# Shaping a nanobody interface against a DUF3617 domain-containing protein

The starting design is a nanobody that sits across the strands and neighbouring loops of its target, a DUF3617 domain-containing protein from Brevundimonas.

Target sequence: MRTIMIGLAMAVLATQAAAQNQTAGFFAFRGEGERGWEATCTLQRVGGRTLQREMTGPRDAQQVIAARSIIGGRCEFRASTTGPLTLEFDDTRFQCPFTSPPGTCGTVIAAGQSGAFDVRIRN

Starting binder: QLQLVESGGGLVQAGGSMRLSCAASGSILIYAVGWHRQAPGKQRELVAAISLEGTVYDDSVKGRFTISRDNTKNTVYLQMNSLKVEDTAVYYCARGSRSDVNDFAYWGQGTQVTVSS

In silico complex, binder last:
């Protein structure tokens, strides 16, 4: 039985400035799956700073990576070997990286599978 | 197939309080969820919405209504205080397909709220 847990990364974050005028959006990315899944995003914030965030969860926990003032980035993810990983992405300001029905943005990743996508602002 | 089920409506006297619930069959965490209302002969209007970015309220309900959610139950609430006769309407819960509060793609069946003088 898998017991690998990836806890929430704790970082001392710099004080966030007020939202800038650049083309940016609110980033939100959710995962849910069997114990042992993980996702990591490296996000580009207005002003050139980068932000690295991780999420992972036990079977019943929901995890979200959310951040303001994001202009781009890249996410990588892996499902647990014991079950699928459900991913949801807020595509209000960003291109949906998945093939999804209208009005949704998400996918289901089979057990043991991995993937990645670039975070791109909508036109 | 997201399903939204409203409950808690009914008859209440003016000045009274009522809490509406919207139970979702799936996660609502990263989406905008809103309460809308439609009075007879009027257009449906947004009353309040909640998302990861916070809450918004129509000016006519600010200070009287409070939207909240319980993510462990996938449920959104509308606490309505100091009710007025003009609050009488069918109240609908909706989830936005995106965080845009004007782009709601999934709707519940509605619950009647009647405020009597």
């Amino acid at each position: 039985m898998r017991t690998i847990m990836i806890g929430l990364a704790m970082a001392v974050l710099a004080t966030q400035a007020a939202a800038q005028n650049q083309t940016a959006g609110f980033f939100a990315f959710r995962g849910e799956g069997e114990r042992g899944w993980e996702a990591t995003c490296t996000l580009q914030r207005v002003g050139g700073r980068t932000l690295q965030r991780e999420m992972t969860g036990p079977r019943d926990a929901q995890q979200v990576i959310a951040a303001r003032s994001i202009i781009g980035g890249r996410c990588e993810f892996r499902a647990s070997t014991t079950g699928p990983l459900t991913l949801e992405f807020d595509d209000t300001r960003f291109q949906c990286p998945f093939t999804s029905p209208p009005g949704t943005c998400g996918t289901v990743i089979a057990a043991g599978q991995s993937g990645a996508f670039d975070v791109r602002i909508r036109n | 197939q997201l399903q939204l089920v409203e409950s808690g409506g009914g008859l209440v006297q003016a000045g009274g309080s009522m809490r509406l619930s919207c139970a979702a069959s799936g996660s609502i965490l990263i989406y905008a969820v809103g309460w809308h209302r439609q009075a007879p002969g009027k257009q449906r209007e947004l009353v309040a919405a909640i998302s990861l970015e916070g809450t918004v309220y129509d000016d006519s309900v600010k200070g009287r209504f409070t939207i909240s959610r319980d993510n462990t139950k996938n449920t959104v609430y509308l606490q309505m205080n100091s009710l007025k006769v003009e609050d009488t309407a069918v109240y609908y819960c909706a989830r936005g397909s995106r965080s845009d509060v004007n782009d709601f793609a999934y709707w519940g069946q509605g619950t009647q709220v009647t405020v009597s003088s």

All structures and binding effects here are computed rather than measured, and may be mistaken. Numbering is sequential along each chain and follows no antibody scheme.

In the binder's CDR1, Leu29 and Ile30 lie against the target's strands, while Ser27 and Tyr31 hydrogen-bond to target Arg30 and Glu88, respectively. In CDR2, Leu52 rests on target Phe26, and Glu53 forms a salt bridge with target Arg68. CDR3 meets the target's loops around Asp90, Thr92 and Gly103.

## 1. p.Ser99Gly

On a first assessment, p.Ser99Gly seems to help predicted binding. In CDR3, serine hydrogen-bonds to target Asp90 and, through the backbone, to Thr92. Glycine instead makes a backbone hydrogen bond to Asp90. Binder Leu29 also gains contact with target Gln62, and binder Ser97 bonds to the backbone of target Gly103. Glycine's flexibility may let the loop settle more comfortably. This variant becomes the working design.

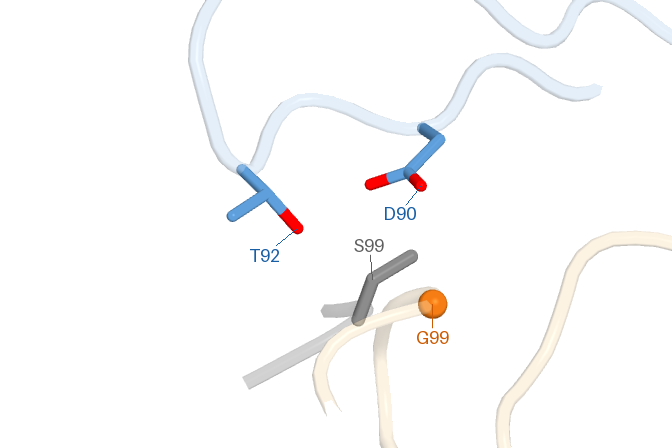
The p.Ser99Gly site, with the old residue gray, the new one orange, and target Asp90 and Thr92 blue. Only one of the repeated predictions is pictured each time, with dashes for its possible hydrogen bonds; the text counts only contacts that most of the models share.

## 2. p.Val101Pro

Predicted binding by the p.Val101Pro variant falls far behind that of the working design. Neither residue at this CDR3 position contacts the target steadily, yet the binder adopts a different pose. Proline restricts the backbone and may reshape the loop. Val101 stays.

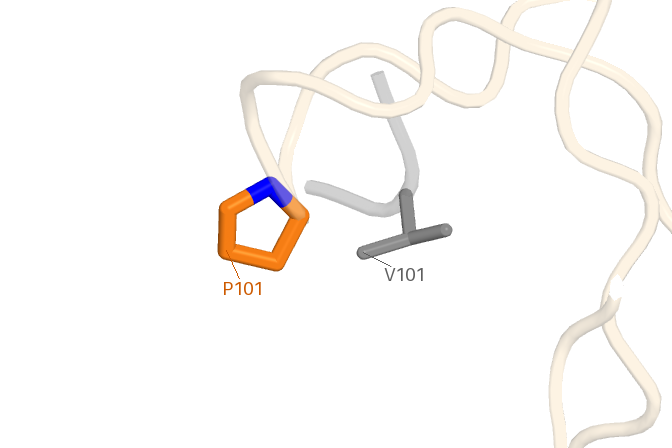
The p.Val101Pro site, with the old binder superimposed on the new pose.

## 3. p.Tyr106Leu

The expected effect of p.Tyr106Leu is to weaken binding. The CDR3 tyrosine grazes target Gly103 and Thr104, whereas leucine holds no lasting contact and the binder sits differently. The ring may help orient the loop despite its light contact, and it is retained.

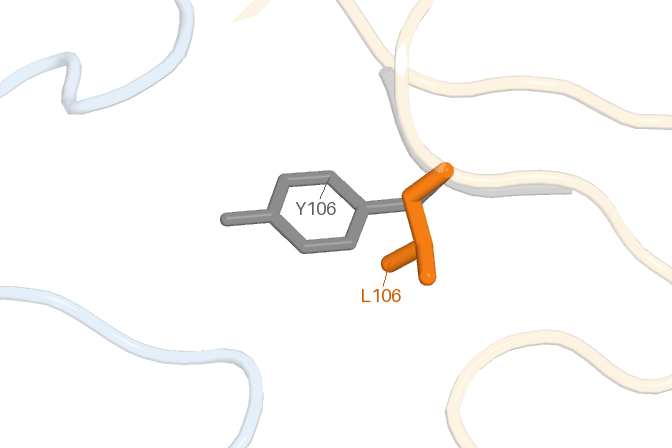
The p.Tyr106Leu site, with the old binder superimposed on the new pose.

## 4. p.Leu52Tyr

The p.Leu52Tyr variant's engagement with the target is predicted to fade sharply. In CDR2, leucine touches target Phe26, and the larger tyrosine also reaches Ala28, Val64 and Ala66. However, the pose shifts: binder Glu53 loses its salt bridge and backbone hydrogen bond to target Arg68, and binder Leu29 leaves target Gln62. The added bulk appears to displace useful contacts, so Leu52 stays.

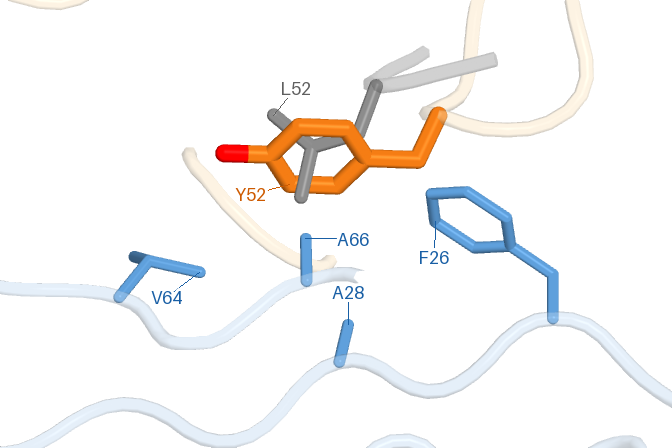
The p.Leu52Tyr site beside target Phe26, Ala28, Val64 and Ala66.

## 5. p.Leu29Ile

A first look at p.Leu29Ile suggests a large loss of predicted binding. The CDR1 leucine spans target Arg30, Gln62 and Val64, but isoleucine keeps only Arg30. As the pose shifts, binder Ser27 loses its packing against target Arg30 and trades its bond to Gln62 for one to Glu88, while binder Tyr31 loses its own Glu88 bond. New bonds from binder Arg95 and Tyr106 to the target Gly103 backbone do not compensate. Branching nearer the backbone probably fits this surface poorly, and Leu29 stays.

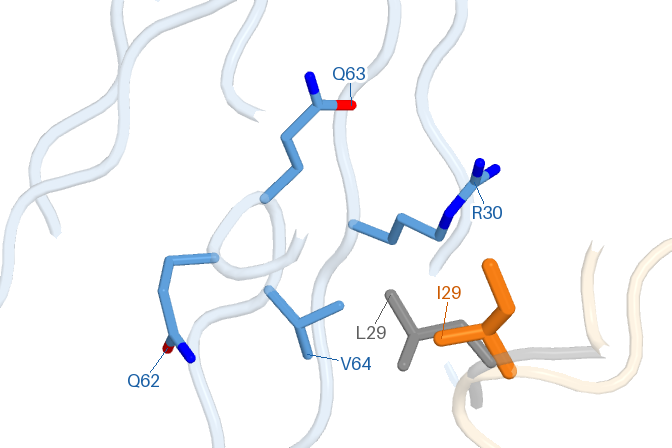
The p.Leu29Ile site beside target Arg30, Gln62, Gln63 and Val64.

## 6. p.Leu52Arg

Modelled binding by the p.Leu52Arg variant trails the working design's by a wide margin. No reliable pose emerges, so arginine's contacts are unknown. A long, charged side chain plausibly suits target Phe26 less well than a compact hydrophobic one. The mutation is dropped.

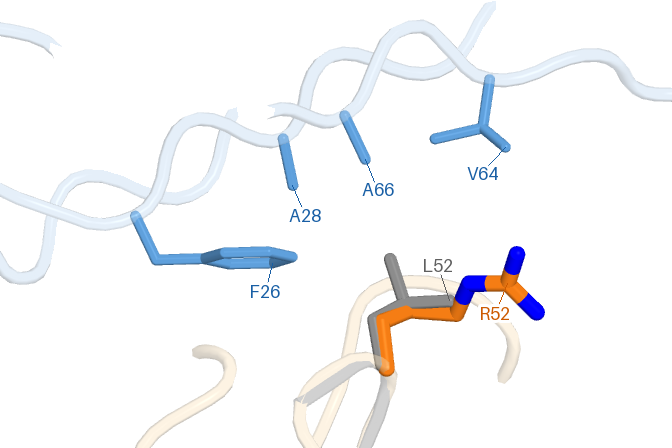
The p.Leu52Arg variant laid onto the earlier pose, near target Phe26, Ala28, Val64 and Ala66.

## 7. p.Leu52Ile

The computed effect of p.Leu52Ile is to weaken binding greatly, and again the binder cannot be placed with confidence. Isoleucine matches leucine in size and is similarly hydrophobic, which suggests that the contact with target Phe26 also depends on shape. Leucine remains.

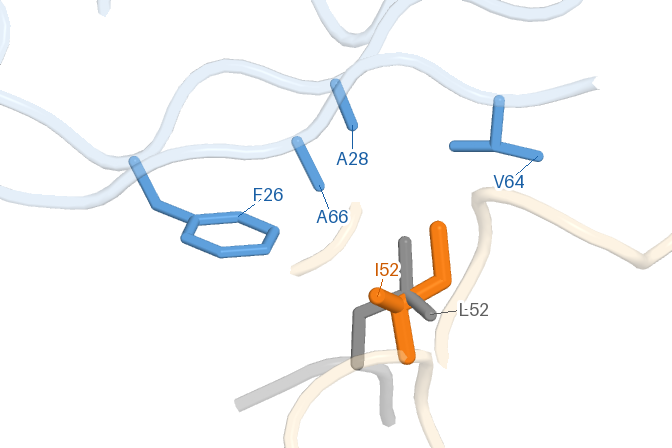
The p.Leu52Ile site with target Phe26, Ala28, Val64 and Ala66.

## 8. p.Asp100Gly

The p.Asp100Gly variant's predicted engagement remains about steady. In CDR3, aspartate's packing against target Thr92 gives way to a backbone hydrogen bond with the same residue, apparently an even exchange. The working design keeps Asp100.

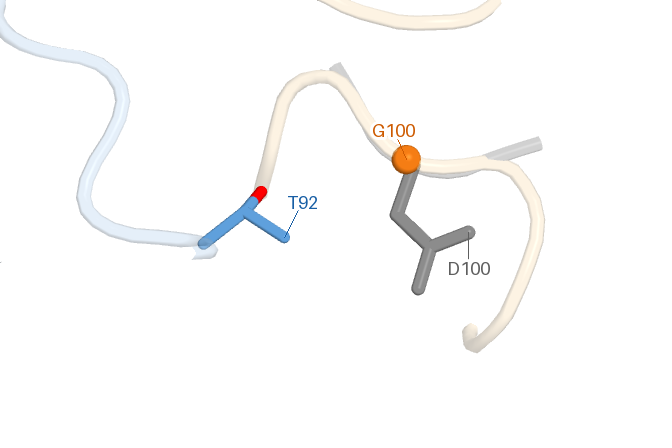
The p.Asp100Gly site beside target Thr92.

## 9. p.Arg98Gly

At first pass, p.Arg98Gly appears to improve predicted binding. The CDR3 arginine lies against target Asp91 and Thr92 and forms a salt bridge with Asp91, but it also approaches the positively charged target Arg122. Glycine only brushes target Asp90 and Thr92, and binder Tyr106 replaces Ser97 in bonding to the target Gly103 backbone. Relief of charge repulsion, or added loop freedom, may outweigh the lost salt bridge. The working design now carries p.Arg98Gly/p.Ser99Gly.

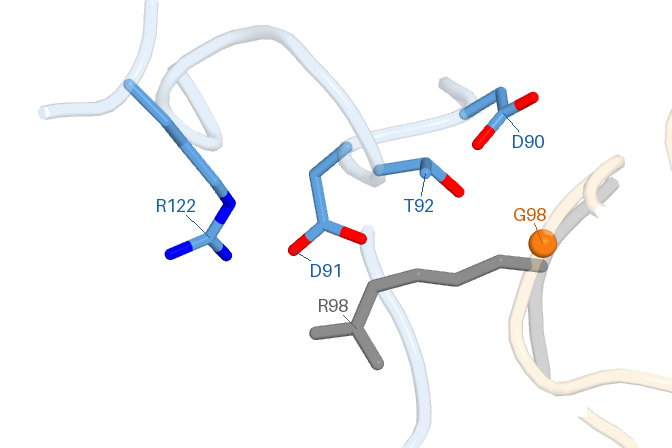
The p.Arg98Gly site with target Asp90, Asp91, Thr92 and Arg122.

## 10. p.Gly99Leu

Binding by the p.Gly99Leu variant is predicted to fall far short of the working design's. Leucine preserves the backbone bond to target Asp90, adds one to Thr92 and presses against Phe26 and Asp90. Yet binder Glu53 loses its salt bridge with target Arg68, suggesting that bulk here disturbs the neighbouring CDR2 contact. Gly99 stays.

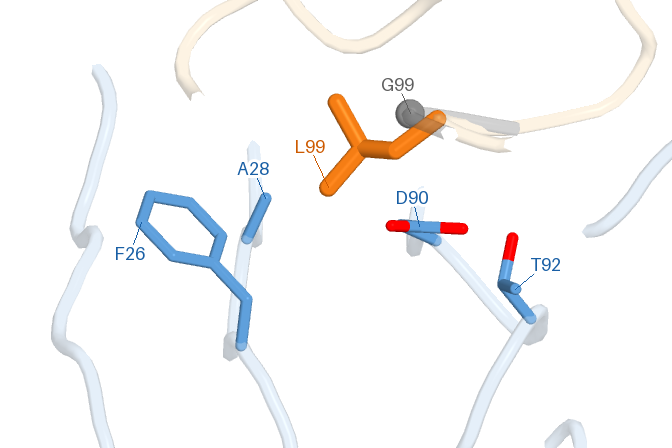
The p.Gly99Leu site with target Phe26, Ala28, Asp90 and Thr92.

## 11. p.Glu53Ala

The expected effect of p.Glu53Ala is weaker binding. The CDR2 glutamate rests against target Phe26 and Arg68 and pairs with the arginine's charge. Alanine offers only a backbone hydrogen bond to Arg68. The lost packing and charge pairing probably explain the decline, and Glu53 is kept.

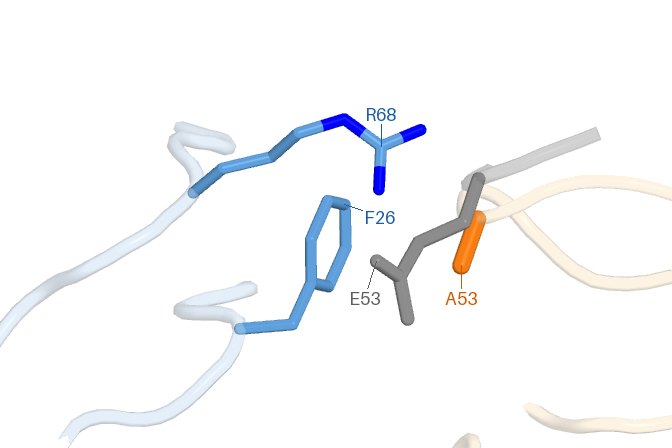
The p.Glu53Ala site beside target Phe26 and Arg68.

## 12. p.Tyr31Ile

The p.Tyr31Ile variant's modelled engagement drops steeply. The CDR1 tyrosine lies against target Glu88 and hydrogen-bonds to it, whereas isoleucine merely skims target Asp90. The pose shifts, and binder Ser27 loses its hold on target Arg30 and Gln62, although binder Arg95 gains a salt bridge with target Asp91. Tyrosine's reach and hydroxyl seem to anchor CDR1, so it stays.

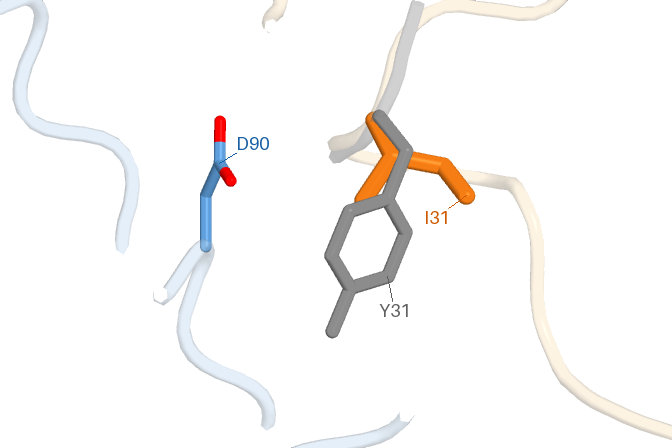
The p.Tyr31Ile site near target Asp90, with the old binder superimposed on the new pose.

## 13. p.Gly99Lys

On first inspection, p.Gly99Lys seems to hurt predicted binding severely. The backbone bond to target Asp90 disappears, and lysine makes only glancing contact with target Thr92. With serine and leucine also ranking below glycine, this position appears to favor having no side chain. Glycine is retained.

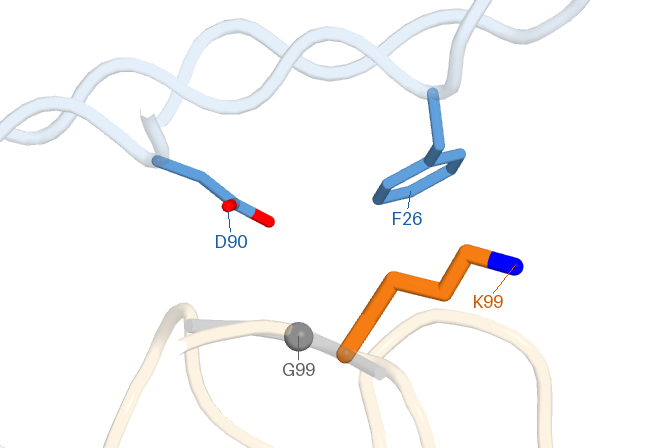
The p.Gly99Lys site with target Phe26 and Asp90.

## 14. p.Ser27Asp

Computed binding by the p.Ser27Asp variant lags far behind the working design's. In CDR1, aspartate stays against target Arg30 and forms a salt bridge with it, but gives up serine's hydrogen bonds to target Arg30 and Gln62. It also brings negative charge near target Glu88. These costs probably exceed the gain, and Ser27 stays.

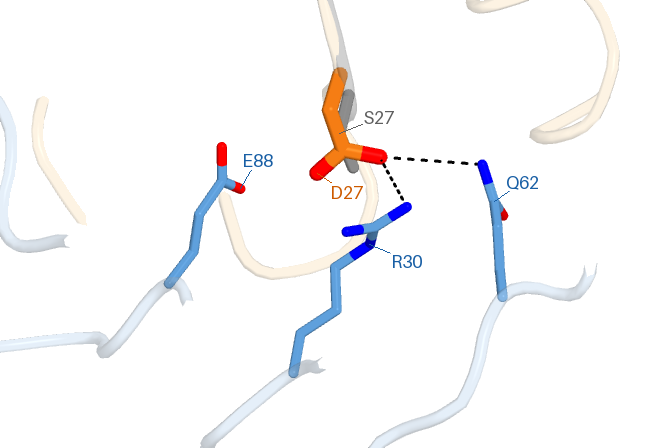
The p.Ser27Asp site among target Arg30, Gln62 and Glu88.

## 15. p.Arg95His

The predicted effect of p.Arg95His is much weaker binding. This CDR3 arginine only just reaches target Gly103, and histidine makes no stable contact. The contacts do not explain so large a loss. Arg95 remains.

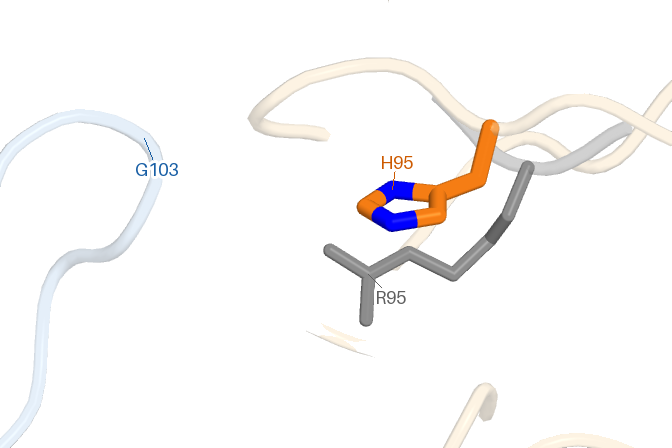
The p.Arg95His site near target Gly103.

## 16. p.Ile30Phe

The p.Ile30Phe variant's engagement is expected to diminish greatly. The CDR1 isoleucine nestles among target Ala28, Glu88, Phe89 and Asp90, while the variant yields no dependable pose. The aromatic ring may be too large for this space. Ile30 is kept.

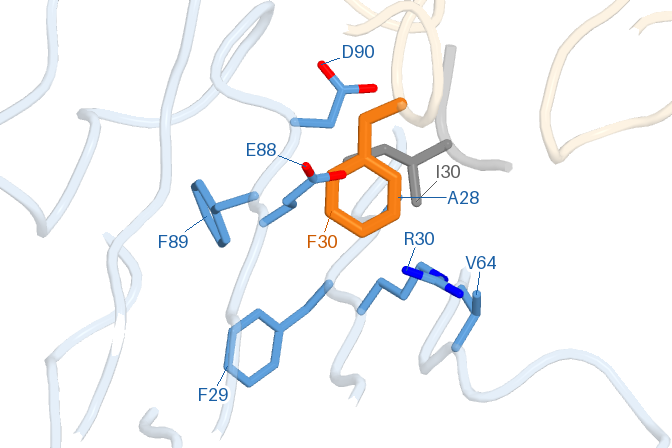
The p.Ile30Phe site with target residues including Ala28, Glu88, Phe89 and Asp90.

## 17. p.Leu29Tyr

An initial reading of p.Leu29Tyr points to much poorer predicted binding. Tyrosine keeps contact with target Arg30 and Val64 but not Gln62. Binder Ser27 gains a bond to target Glu88 while losing its contacts with target Arg30 and Gln62. As with isoleucine, a changed shape here appears to unsettle the neighbouring polar contacts. Leu29 stays.

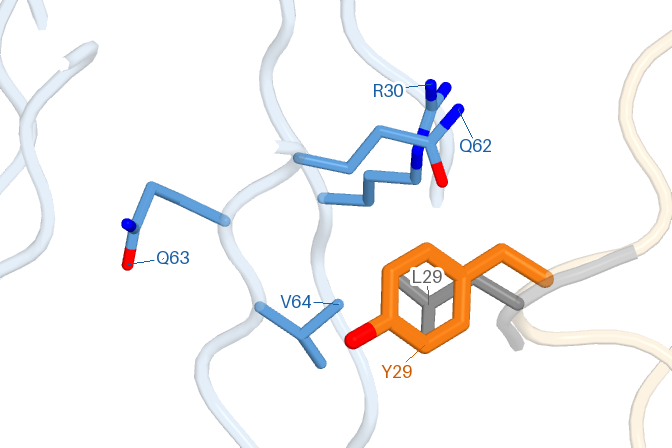
The p.Leu29Tyr site beside target Arg30, Gln62, Gln63 and Val64.

## What the target wants from a binder

The best design overall is p.Arg98Gly/p.Ser99Gly, which has a confidently modelled interface and is predicted to bind far better than the start.

Final binder: QLQLVESGGGLVQAGGSMRLSCAASGSILIYAVGWHRQAPGKQRELVAAISLEGTVYDDSVKGRFTISRDNTKNTVYLQMNSLKVEDTAVYYCARGSGGDVNDFAYWGQGTQVTVSS

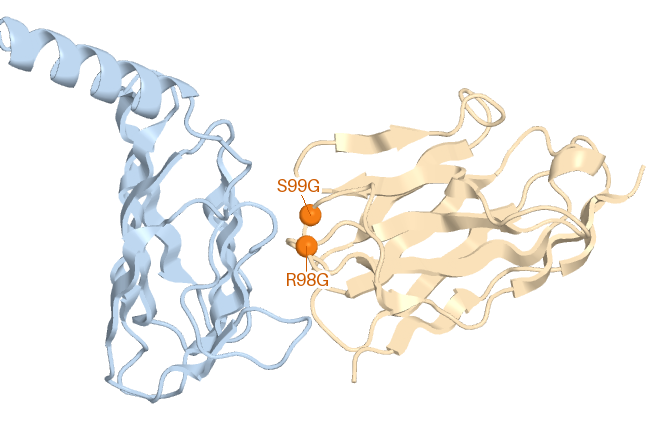
The final complex, with the target pale blue, the binder pale orange and the residues that differ from the start as orange spheres.

The predictions favor closely fitted aliphatic side chains at the binder's central contacts: Leu29 across target Arg30, Gln62 and Val64, Ile30 beside target Ala28 and Phe89, and Leu52 on target Phe26. Around them, they favor a small, neutral Ser27 bonding to target Arg30 and Gln62, Tyr31 reaching target Glu88, and an acidic Glu53 paired with target Arg68. The binder's framework Asn71 also makes a backbone bond to target Gln62, though no variant tests it.

In CDR3, the predictions prefer glycine at positions 98 and 99, with the Gly99 backbone bonding to target Asp90 and Tyr106 bonding to the target Gly103 backbone. Binder position 100 accepts aspartate or glycine, while Arg95 and Val101 are best kept despite little direct contact.

The changes the predictions disfavor are aromatic rings at binder positions 29, 30 and 52, altered branching at 29 or 52, positive charge at 52, large side chains at 99, proline at 101, and like charges near target Glu88 or Arg122. An added contact is not expected to help if it costs the fit of its neighbours.